The target is a HIT domain-containing protein from Bacteria.

Target sequence: MRTITLSNGETVEVDCLSCALTSGKVEPEGGVIAETEHFHAHQDVAYPIRGLVIVASKRHIKGLDELTEEEQPDYITFIAKIRKAQREVLGIESVYYFYNEDTTHHFHLWMVPRYDWMYQFGRSVESVRPVLLHARKNEKDHTNVLESIRMLTEVLNE

Starting binder sequence: NLVILYTPEDMIEHMEREFRRAMESGSEEDIEEALEMMERIMEAIPEMEENEDEDEDFFFDLY

Co-folded model of the target and the binder:
């Protein structure tokens, strides 16, 4: 059980934040980028990187192998559409993909763009954490990120 | 739209933006709403700080 603070100052108790987000009980800043019957995509603006997308399953499952035969093709198709939008709409040439099952145990995928400034932290998966923390510490103006969210949302819902 | 505020820093920045917007609107009702929102957020900050001390990897903790 976790307490989440909302933009009006009220609090909500949730068992799983991903469930709350994917069901629409709470809303991320910038809104929902896209969704299918089984999956939900948004940007976590606490890590304000232009074009970063998090895809989460709507069902509360832990591992990729728990996706049903109906969910599996929907997952791949959805991710491919998002990746294409990142490339074509935002000019993102490279993306790192990852999911750590040993956190909240709700299946999701980070799709983190790679920009030139990030390579000061290296090119390996180890660079992802310092990249995210650097953005969180230094990018306080969310205007550029919110613009990218709007651009992705427009393309992915038409 | 009600959105999640993830960190104390996000809360502080949100309060500043909404109060500035309310002051610029010239609406006493908007200003009063912003002050009430700020009071609620300020009360939540000590609660959030207790949880954050346990969660150094904040972005993994939410998902």
């Amino acid at each position: 059980m976790r307490t989440i603070t909302l933009s009006n100052g009220e609090t909500v108790e949730v068992d799983c934040l991903s469930c709350a987000l994917t069901s629409g009980k709470v809303e991320p800043e910038g809104g929902v980028i896209a969704e299918t019957e089984h999956f939900h995509a948004h940007q976590d603006v606490a890590y304000p990187i232009r074009g970063l997308v998090i895809v989460a399953s709507k069902r509360h499952i832990k591992g990729l192998d728990e996706l049903t035969e109906e969910e599996q093709p929907d997952y791949i198709t959805f991710i491919a559409k998002i990746r294409k939008a990142q490339r074509e709409v935002l000019g993102i040439e490279s993306v790192y993909y990852f999911y750590n099952e040993d956190t909240t145990h709700h299946f999701h995928l980070w799709m983190v763009p790679r920009y030139d400034w990030m390579y000061q932290f290296g090119r390996s998966v180890e660079s992802v954490r310092p990249v995210l923390l650097h953005a969180r510490k230094n990018e306080k103006d969310h205007t550029n990120v919110l613009e990218s969210i709007r651009m992705l949302t427009e393309v992915l819902n038409e | 739209n009600l959105v999640i505020l993830y960190t104390p820093e996000d809360m502080i920045e949100h309060m500043e933006r909404e109060f500035r917007r309310a002051m610029e609107s010239g609406s006493e009702e908007d200003i009063e709403e912003a002050l009430e929102m700020m009071e609620r957020i300020m009360e939540a900050i000590p609660e959030m700080e207790e949880n954050e001390d346990e969660d150094e990897d904040f972005f993994f903790d939410l998902y």

Every structure and binding effect described here is computed, not measured, so however plausible it seems, it remains a prediction.

The parent sequence is always the best design so far, and at first it is the starting binder. What happens when I41K puts a positively charged lysine in place of the oily isoleucine on the binder's second helix?

Prediction: the swap is harmful, and the parent sequence stays as it is. In the parent, the binder's Ile41 rests against the target's Gly9. With Lys41 the model no longer places the binder with any confidence, so there are no new contacts to read. A likely reason is that a charged side chain is a poor replacement for an oily one in a packing position.

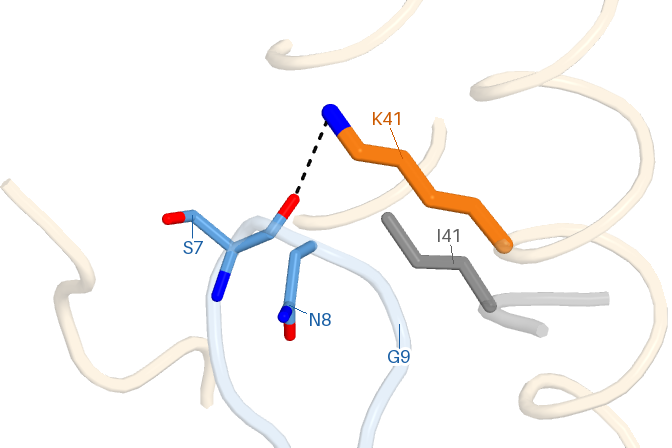
I41K on the binder, with the old side chain gray, the new one orange and the target's Ser7, Asn8 and Gly9 blue. These views use one predicted model apiece and draw its polar contacts as dashes; the text follows the consensus of the predictions, so the two can differ.

The next step makes two swaps, T7H + L62Q. The first puts a histidine in the loop near the binder's start, and the second a polar glutamine in the third helix, close to the binder's end. How does the pair fare?

Prediction: the pair is favored by the calculation, and both swaps are carried forward. Thr7 only grazes the target's Arg136, while His7 packs against both Ala46 and Arg136. At position 62, the leucine and the glutamine both pack on the target's Leu17. Elsewhere, the binder's Glu52 gains a salt bridge with Arg136, while Leu2 and Leu5 lose their packing on Leu6. The larger side chain at position 7 may help, but the swaps were not tested apart, so neither can claim the gain.

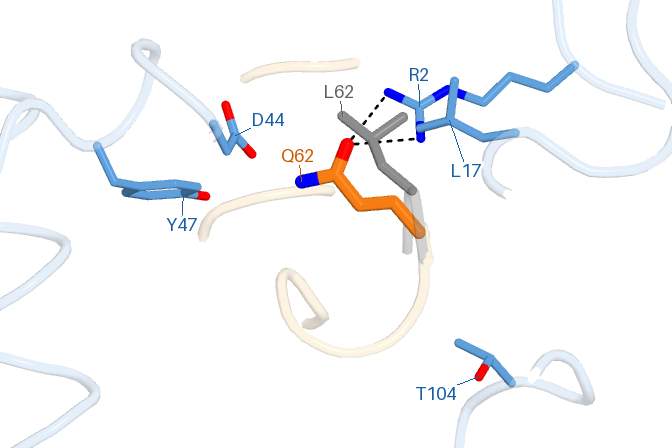
L62Q on the binder, with the target's Arg2, Leu17, Asp44, Tyr47 and Thr104.

Now a single swap, D53E, in the loop before the third helix. It keeps the negative charge and lengthens the side chain a little. Does so small a change matter?

Prediction: the binder is expected to bind more tightly, and Glu53 joins the parent sequence. The contacts at the position itself don't explain this, since neither Asp53 nor Glu53 holds a steady contact with the target. What moves is elsewhere: the binder's Phe59 shifts from the target's Tyr47 and Leu132 to Phe98, Phe60 goes from Phe98 to Tyr47, and Tyr6 gains packing on Asp44. Why the swap helps remains open.

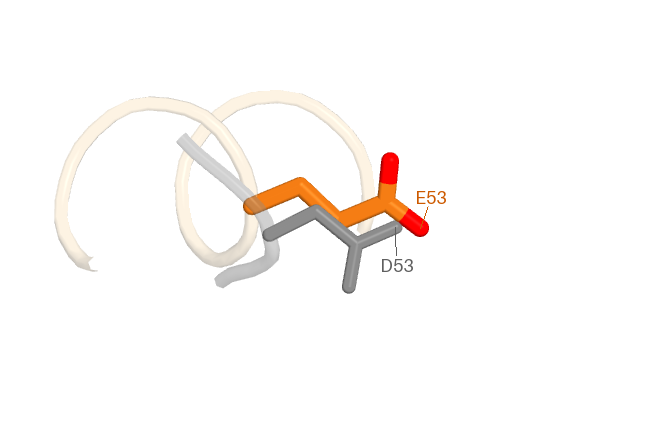
D53E on the binder, where no target residue is close enough to be drawn.

What if V3I + H7S are made together? Both lie in the binder's opening loop: one slightly enlarges an oily side chain, and the other replaces histidine with small, polar serine.

Prediction: the combination is disfavored by the calculation, and neither swap is kept. Ile3 retains the backbone hydrogen bonds to the target's Ser7 and the packing on Pro28 and Glu29, but loses Glu27. At position 7, the packing on Ala46 and Arg136 shrinks to a faint touch on Arg136. Serine is probably too small to replace histidine's contacts, though the two swaps cannot be separated here.

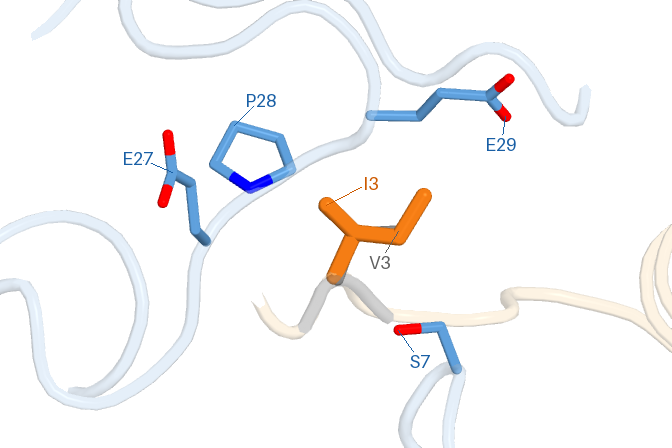
V3I on the binder, with the target's Ser7, Glu27, Pro28 and Glu29.

F59Q + Y63I removes two aromatic side chains near the binder's end, one from the third helix and one from the final residue. Can a polar glutamine and an oily isoleucine stand in for them?

Prediction: the double swap is harmful, and the parent sequence is unchanged. Phe59 packs on the target's Phe98 and Arg129, whereas Gln59 has a hydrogen bond to Asn100 instead. Tyr63 packs on Leu17, Leu21, His42, Asp44, Ile54, His108 and Trp110, and also has a hydrogen bond to Asp44. Ile63 keeps only Leu21, His42, Ile54 and His108 from that packing. Isoleucine has no hydroxyl group, which probably accounts for the lost bond to Asp44, but the blame may be shared between the positions.

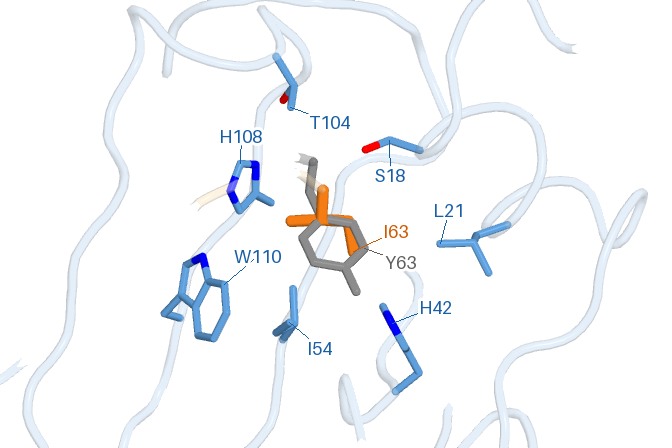
Y63I on the binder, with the target's Ser18, Leu21, His42, Ile54, Thr104, His108 and Trp110.

Two methionines come next, one in the first helix and one in the second. What does M11L + M48Y do to the binder?

Prediction: this step is very harmful, by a large margin, and both methionines stay. In the parent sequence, Met11 packs on the target's Thr5 and Ser7, and Met48 on Thr5. The altered binder has no reliably modelled position on the target, so its contacts cannot show which swap does the damage, or how.

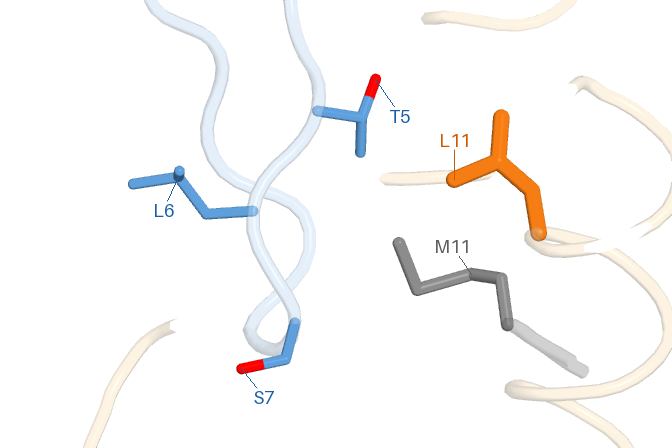
M11L on the binder, with the target's Thr5, Leu6 and Ser7.

A four-part step follows: V3F + Y6Q + E9D + E52G. It enlarges an oily side chain in the opening loop, replaces a nearby tyrosine with glutamine, shortens an acid in the first helix and strips the side chain from a loop residue. What is the net effect?

Prediction: the set is helpful, and all four swaps enter the parent sequence. Phe3 keeps the backbone hydrogen bonds to the target's Ser7 and packs on Ser7 and Glu29, giving up Glu27 and Pro28. Gln6 merely brushes Leu17 and Asp44, where Tyr6 had packed. Position 9 has no steady contact before or after, and position 52 loses only a light touch on Arg136. Meanwhile, the binder's Asp57 gains a salt bridge with Arg129. These mixed changes don't single out a cause.

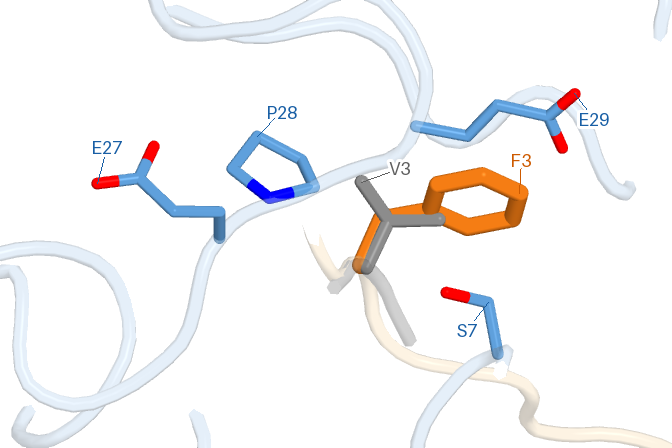
V3F on the binder, with the target's Ser7, Glu27, Pro28 and Glu29.

Y63F isolates one feature of the binder's last residue, because phenylalanine keeps the aromatic ring and drops the hydroxyl. Is the ring enough?

Prediction: the binder is predicted to bind more weakly, so Tyr63 stays. The tyrosine's hydrogen bond to the target's Asp44 disappears, along with its packing on Leu17, Leu21, His42, Asp44, Ile54 and His108. Phe63 settles on another patch, made of Phe98, Trp110, Val128 and Leu132. The missing hydroxyl probably costs the binder its hold on Asp44, and a ring alone does not keep the end in place.

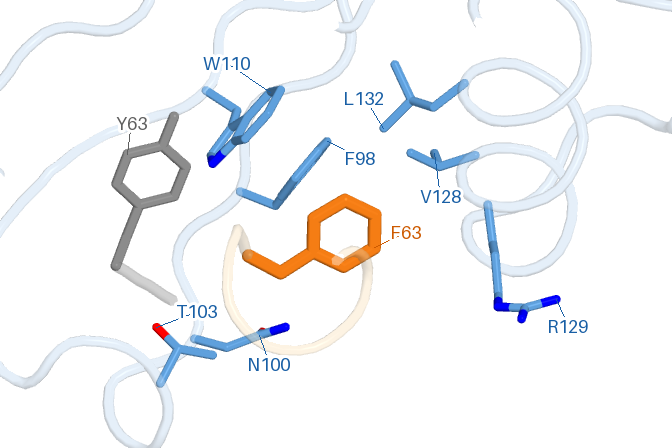
Y63F, with the old binder laid onto the new pose and the target's Phe98, Asn100, Thr103, Trp110, Val128, Arg129 and Leu132.

Consider N1L + I4L + F60L + Q62H, two swaps in the opening loop and two in the third helix. Three of them bring in leucine. How well does the binder tolerate them?

Prediction: the group is strongly disfavored, and none of it is carried forward. Position 1 hardly changes, with a slight touch on the target's Ser7 either way. Leu4 keeps its backbone pairing with Glu27 and its packing on Ile4 and Val26, and adds Leu17. Leu60 gives up Phe98 and Trp110 for Tyr47, Arg129 and Leu133, while His62 loses both the hydrogen bond to Arg2 and the packing on Leu17. The losses at 60 and 62 look the most costly, though four swaps at once leave that unproven.

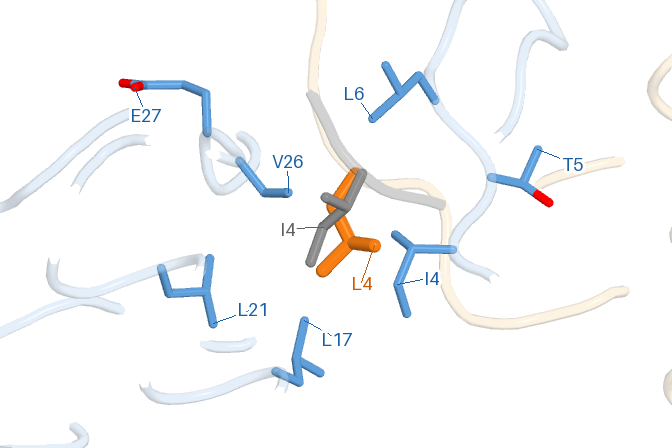
I4L on the binder, with the target's Ile4, Thr5, Leu6, Leu17, Leu21, Val26 and Glu27.

What follows from F3R + R17H + M37L + Y63N, which touches the opening loop, the first two helices and the final residue?

Prediction: a large loss of binding is expected, and the parent sequence stands. Before the step, Phe3 packs on the target's Ser7 and Glu29, Arg17 only skims Lys140, Met37 packs on Asn8, and Tyr63 has its broad set of contacts. Afterward, the model offers no dependable placement. Replacing oily Phe3 with a charged residue and aromatic Tyr63 with a small polar one may both hurt, but the shares are unknown.

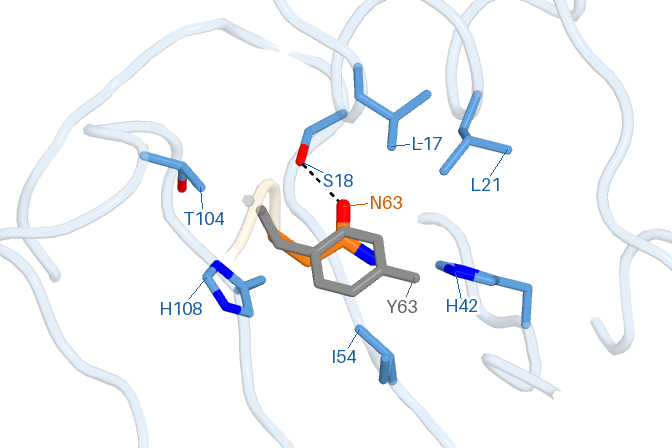
Y63N on the binder, with the target's Leu17, Ser18, Leu21, His42, Ile54, Thr104 and His108.

Does the third helix accept D61H, a single swap from a small acid to a bulkier ring?

Prediction: it is harmful, and Asp61 is retained. Asp61 packs on the target's Thr103, while His61 makes only loose contact with Asp102, Thr103 and Thr104. Other binder residues lose ground too: Glu56 its salt bridge with Arg136, and Gln62 its hydrogen bond to Arg2. The bulkier ring seems to fit less well here.

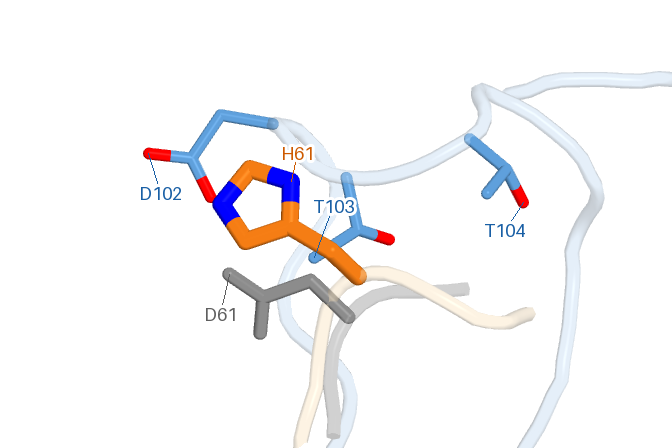
D61H on the binder, with the target's Asp102, Thr103 and Thr104.

E56I + F60I places two isoleucines in the third helix, one replacing an acid and the other an aromatic ring. Is extra oiliness useful at these positions?

Prediction: the pair is disfavored, and the parent sequence holds. Ile56 still packs on the target's Leu133 and now on Arg136, but the salt bridge with Arg136 is gone, as isoleucine carries no charge. Ile60 trades Phe98, Trp110 and Leu132 for Tyr47. Either loss could matter, and the step does not tell them apart.

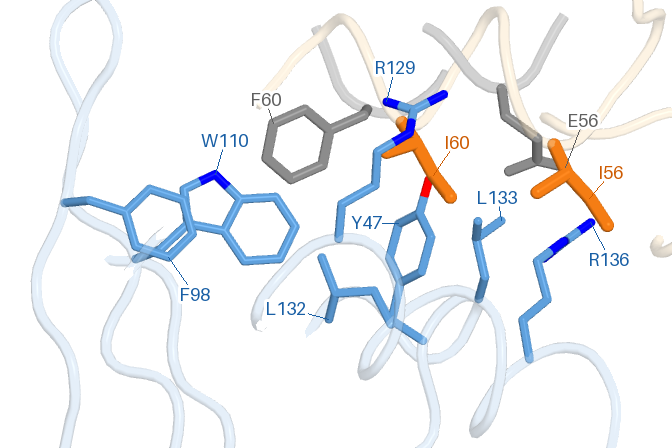
F60I and E56I on the binder, with the target's Tyr47, Phe98, Trp110, Arg129, Leu132, Leu133 and Arg136.

D10Y + D61N removes two negative charges, placing a large aromatic residue in the first helix and a similar-sized neutral one in the third. What becomes of the interface?

Prediction: the binder is predicted to bind more tightly, and both swaps are carried forward. Asp10 has a salt bridge with the target's Arg136. Tyr10 gives that up, but packs on Glu29, Val45, Ala46, Arg136 and His142 and has hydrogen bonds to Glu29 and His142. Asn61 packs on Thr103 just as Asp61 did. The broader reach of Tyr10 is the likelier source of the gain, though the swaps were not separated.

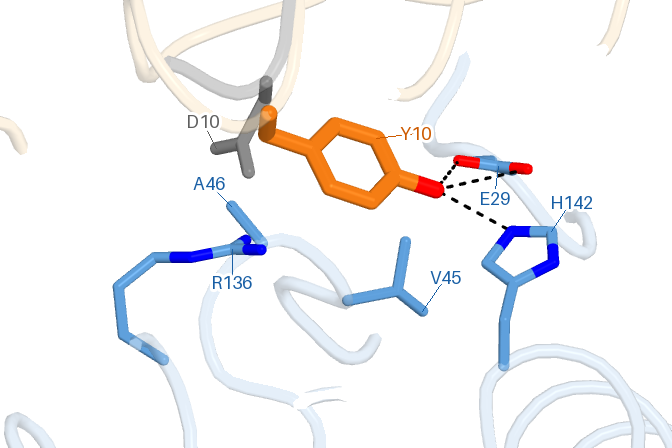
D10Y on the binder, with the target's Glu29, Val45, Ala46, Arg136 and His142.

M15A trims a first-helix side chain to almost nothing. Does the binder notice?

Prediction: the swap is harmless, with binding expected to be about the same, and the parent sequence keeps Met15. Neither residue has a steady contact with the target, which fits the lack of effect.

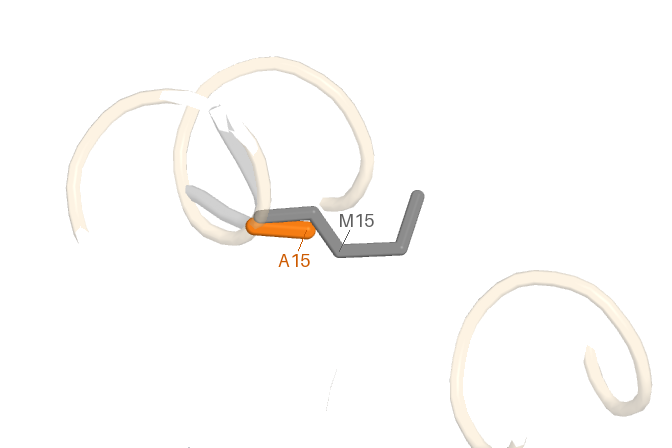
M15A on the binder, where no target residue is close enough to be drawn.

Y63N has already appeared within a larger group. What does it do alone?

Prediction: it is harmful by itself, and Tyr63 remains. The wide packing and the hydrogen bond to the target's Asp44 vanish, leaving Asn63 a bare touch on Leu17. The binder's His7 gains hydrogen bonds to Asp44 and Arg136, yet the prediction still worsens. Asparagine, small and without a ring, probably cannot cover the same surface.

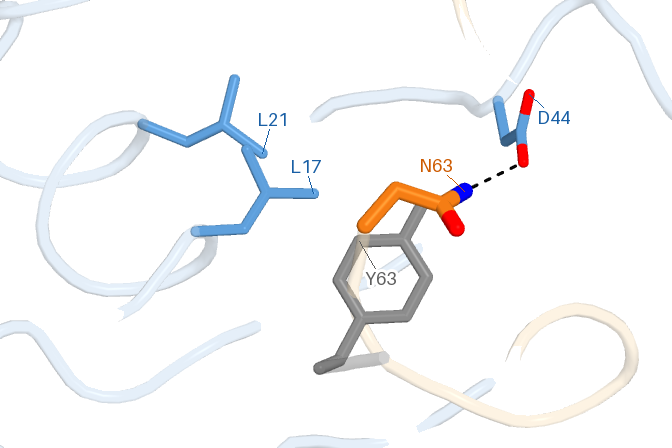
Y63N, with the old binder laid onto the new pose and the target's Leu17, Leu21 and Asp44.

How does I4T + Q6H + A44P + F60L turn out, with two swaps in the opening loop, one in the second helix and one in the third?

Prediction: the set is very harmful, and all four are dropped. Ile4 packs on the target's Ile4, Leu21 and Val26, and Phe60 on Phe98, Trp110 and Leu132; Gln6 and Ala44 make only light contacts. The changed binder cannot be placed with confidence. Proline often disrupts helices, so A44P is one suspect among several.

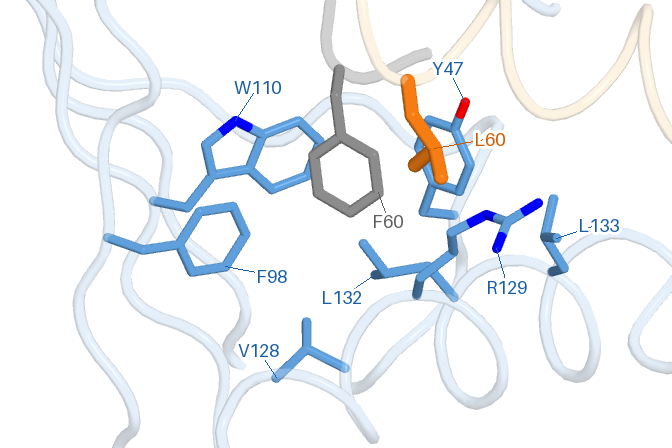
F60L on the binder, with the target's Tyr47, Phe98, Trp110, Val128, Arg129, Leu132 and Leu133.

The best design is therefore the one that gained D10Y + D61N, on top of T7H + L62Q, D53E and V3F + Y6Q + E9D + E52G. It is predicted to bind far more tightly than the starting binder.

Final binder sequence: NLFILQHPDYMIEHMEREFRRAMESGSEEDIEEALEMMERIMEAIPEMEENGEEDEDFFFNQY

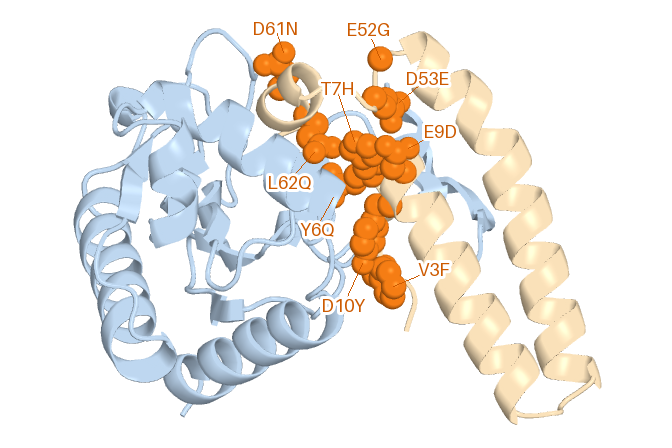
The whole final complex, target pale blue and binder pale orange, with side chains that differ from the start as orange spheres.

What does this target want from a binder? The clearest answer is at the binder's end. The predictions favor tyrosine at position 63, where its ring packs among Leu17, Leu21, His42, Ile54, His108 and Trp110 and it also bonds to Asp44. Phenylalanine and asparagine each do worse alone, and isoleucine does worse in a pair. Nearby, position 60 appears to want phenylalanine against Phe98 and Trp110; leucine and isoleucine appear only in losing combinations. Position 61 suits a small residue, aspartate or asparagine, better than histidine.

In the opening loop, an oily residue at position 3 and isoleucine at 4 accompany backbone pairing with the target's Ser7 and Glu27. Histidine at 7 and tyrosine at 10 reach the patch around Ala46 and Arg136, though both arrived with partners. In the second helix, Ile41 should stay oily. Acids at 53, 56 and 57 face the target's Arg2 and Arg129 in the final model, so negative charge looks sensible there.

What to avoid, on these predictions, is charge in oily packing positions, loss of the aromatic residues near the binder's end, and casual changes to Met11 and Met48, whose joint replacement fares very badly for reasons the contacts don't show. Position 15, which has no steady contact, looks free to vary, at least to alanine.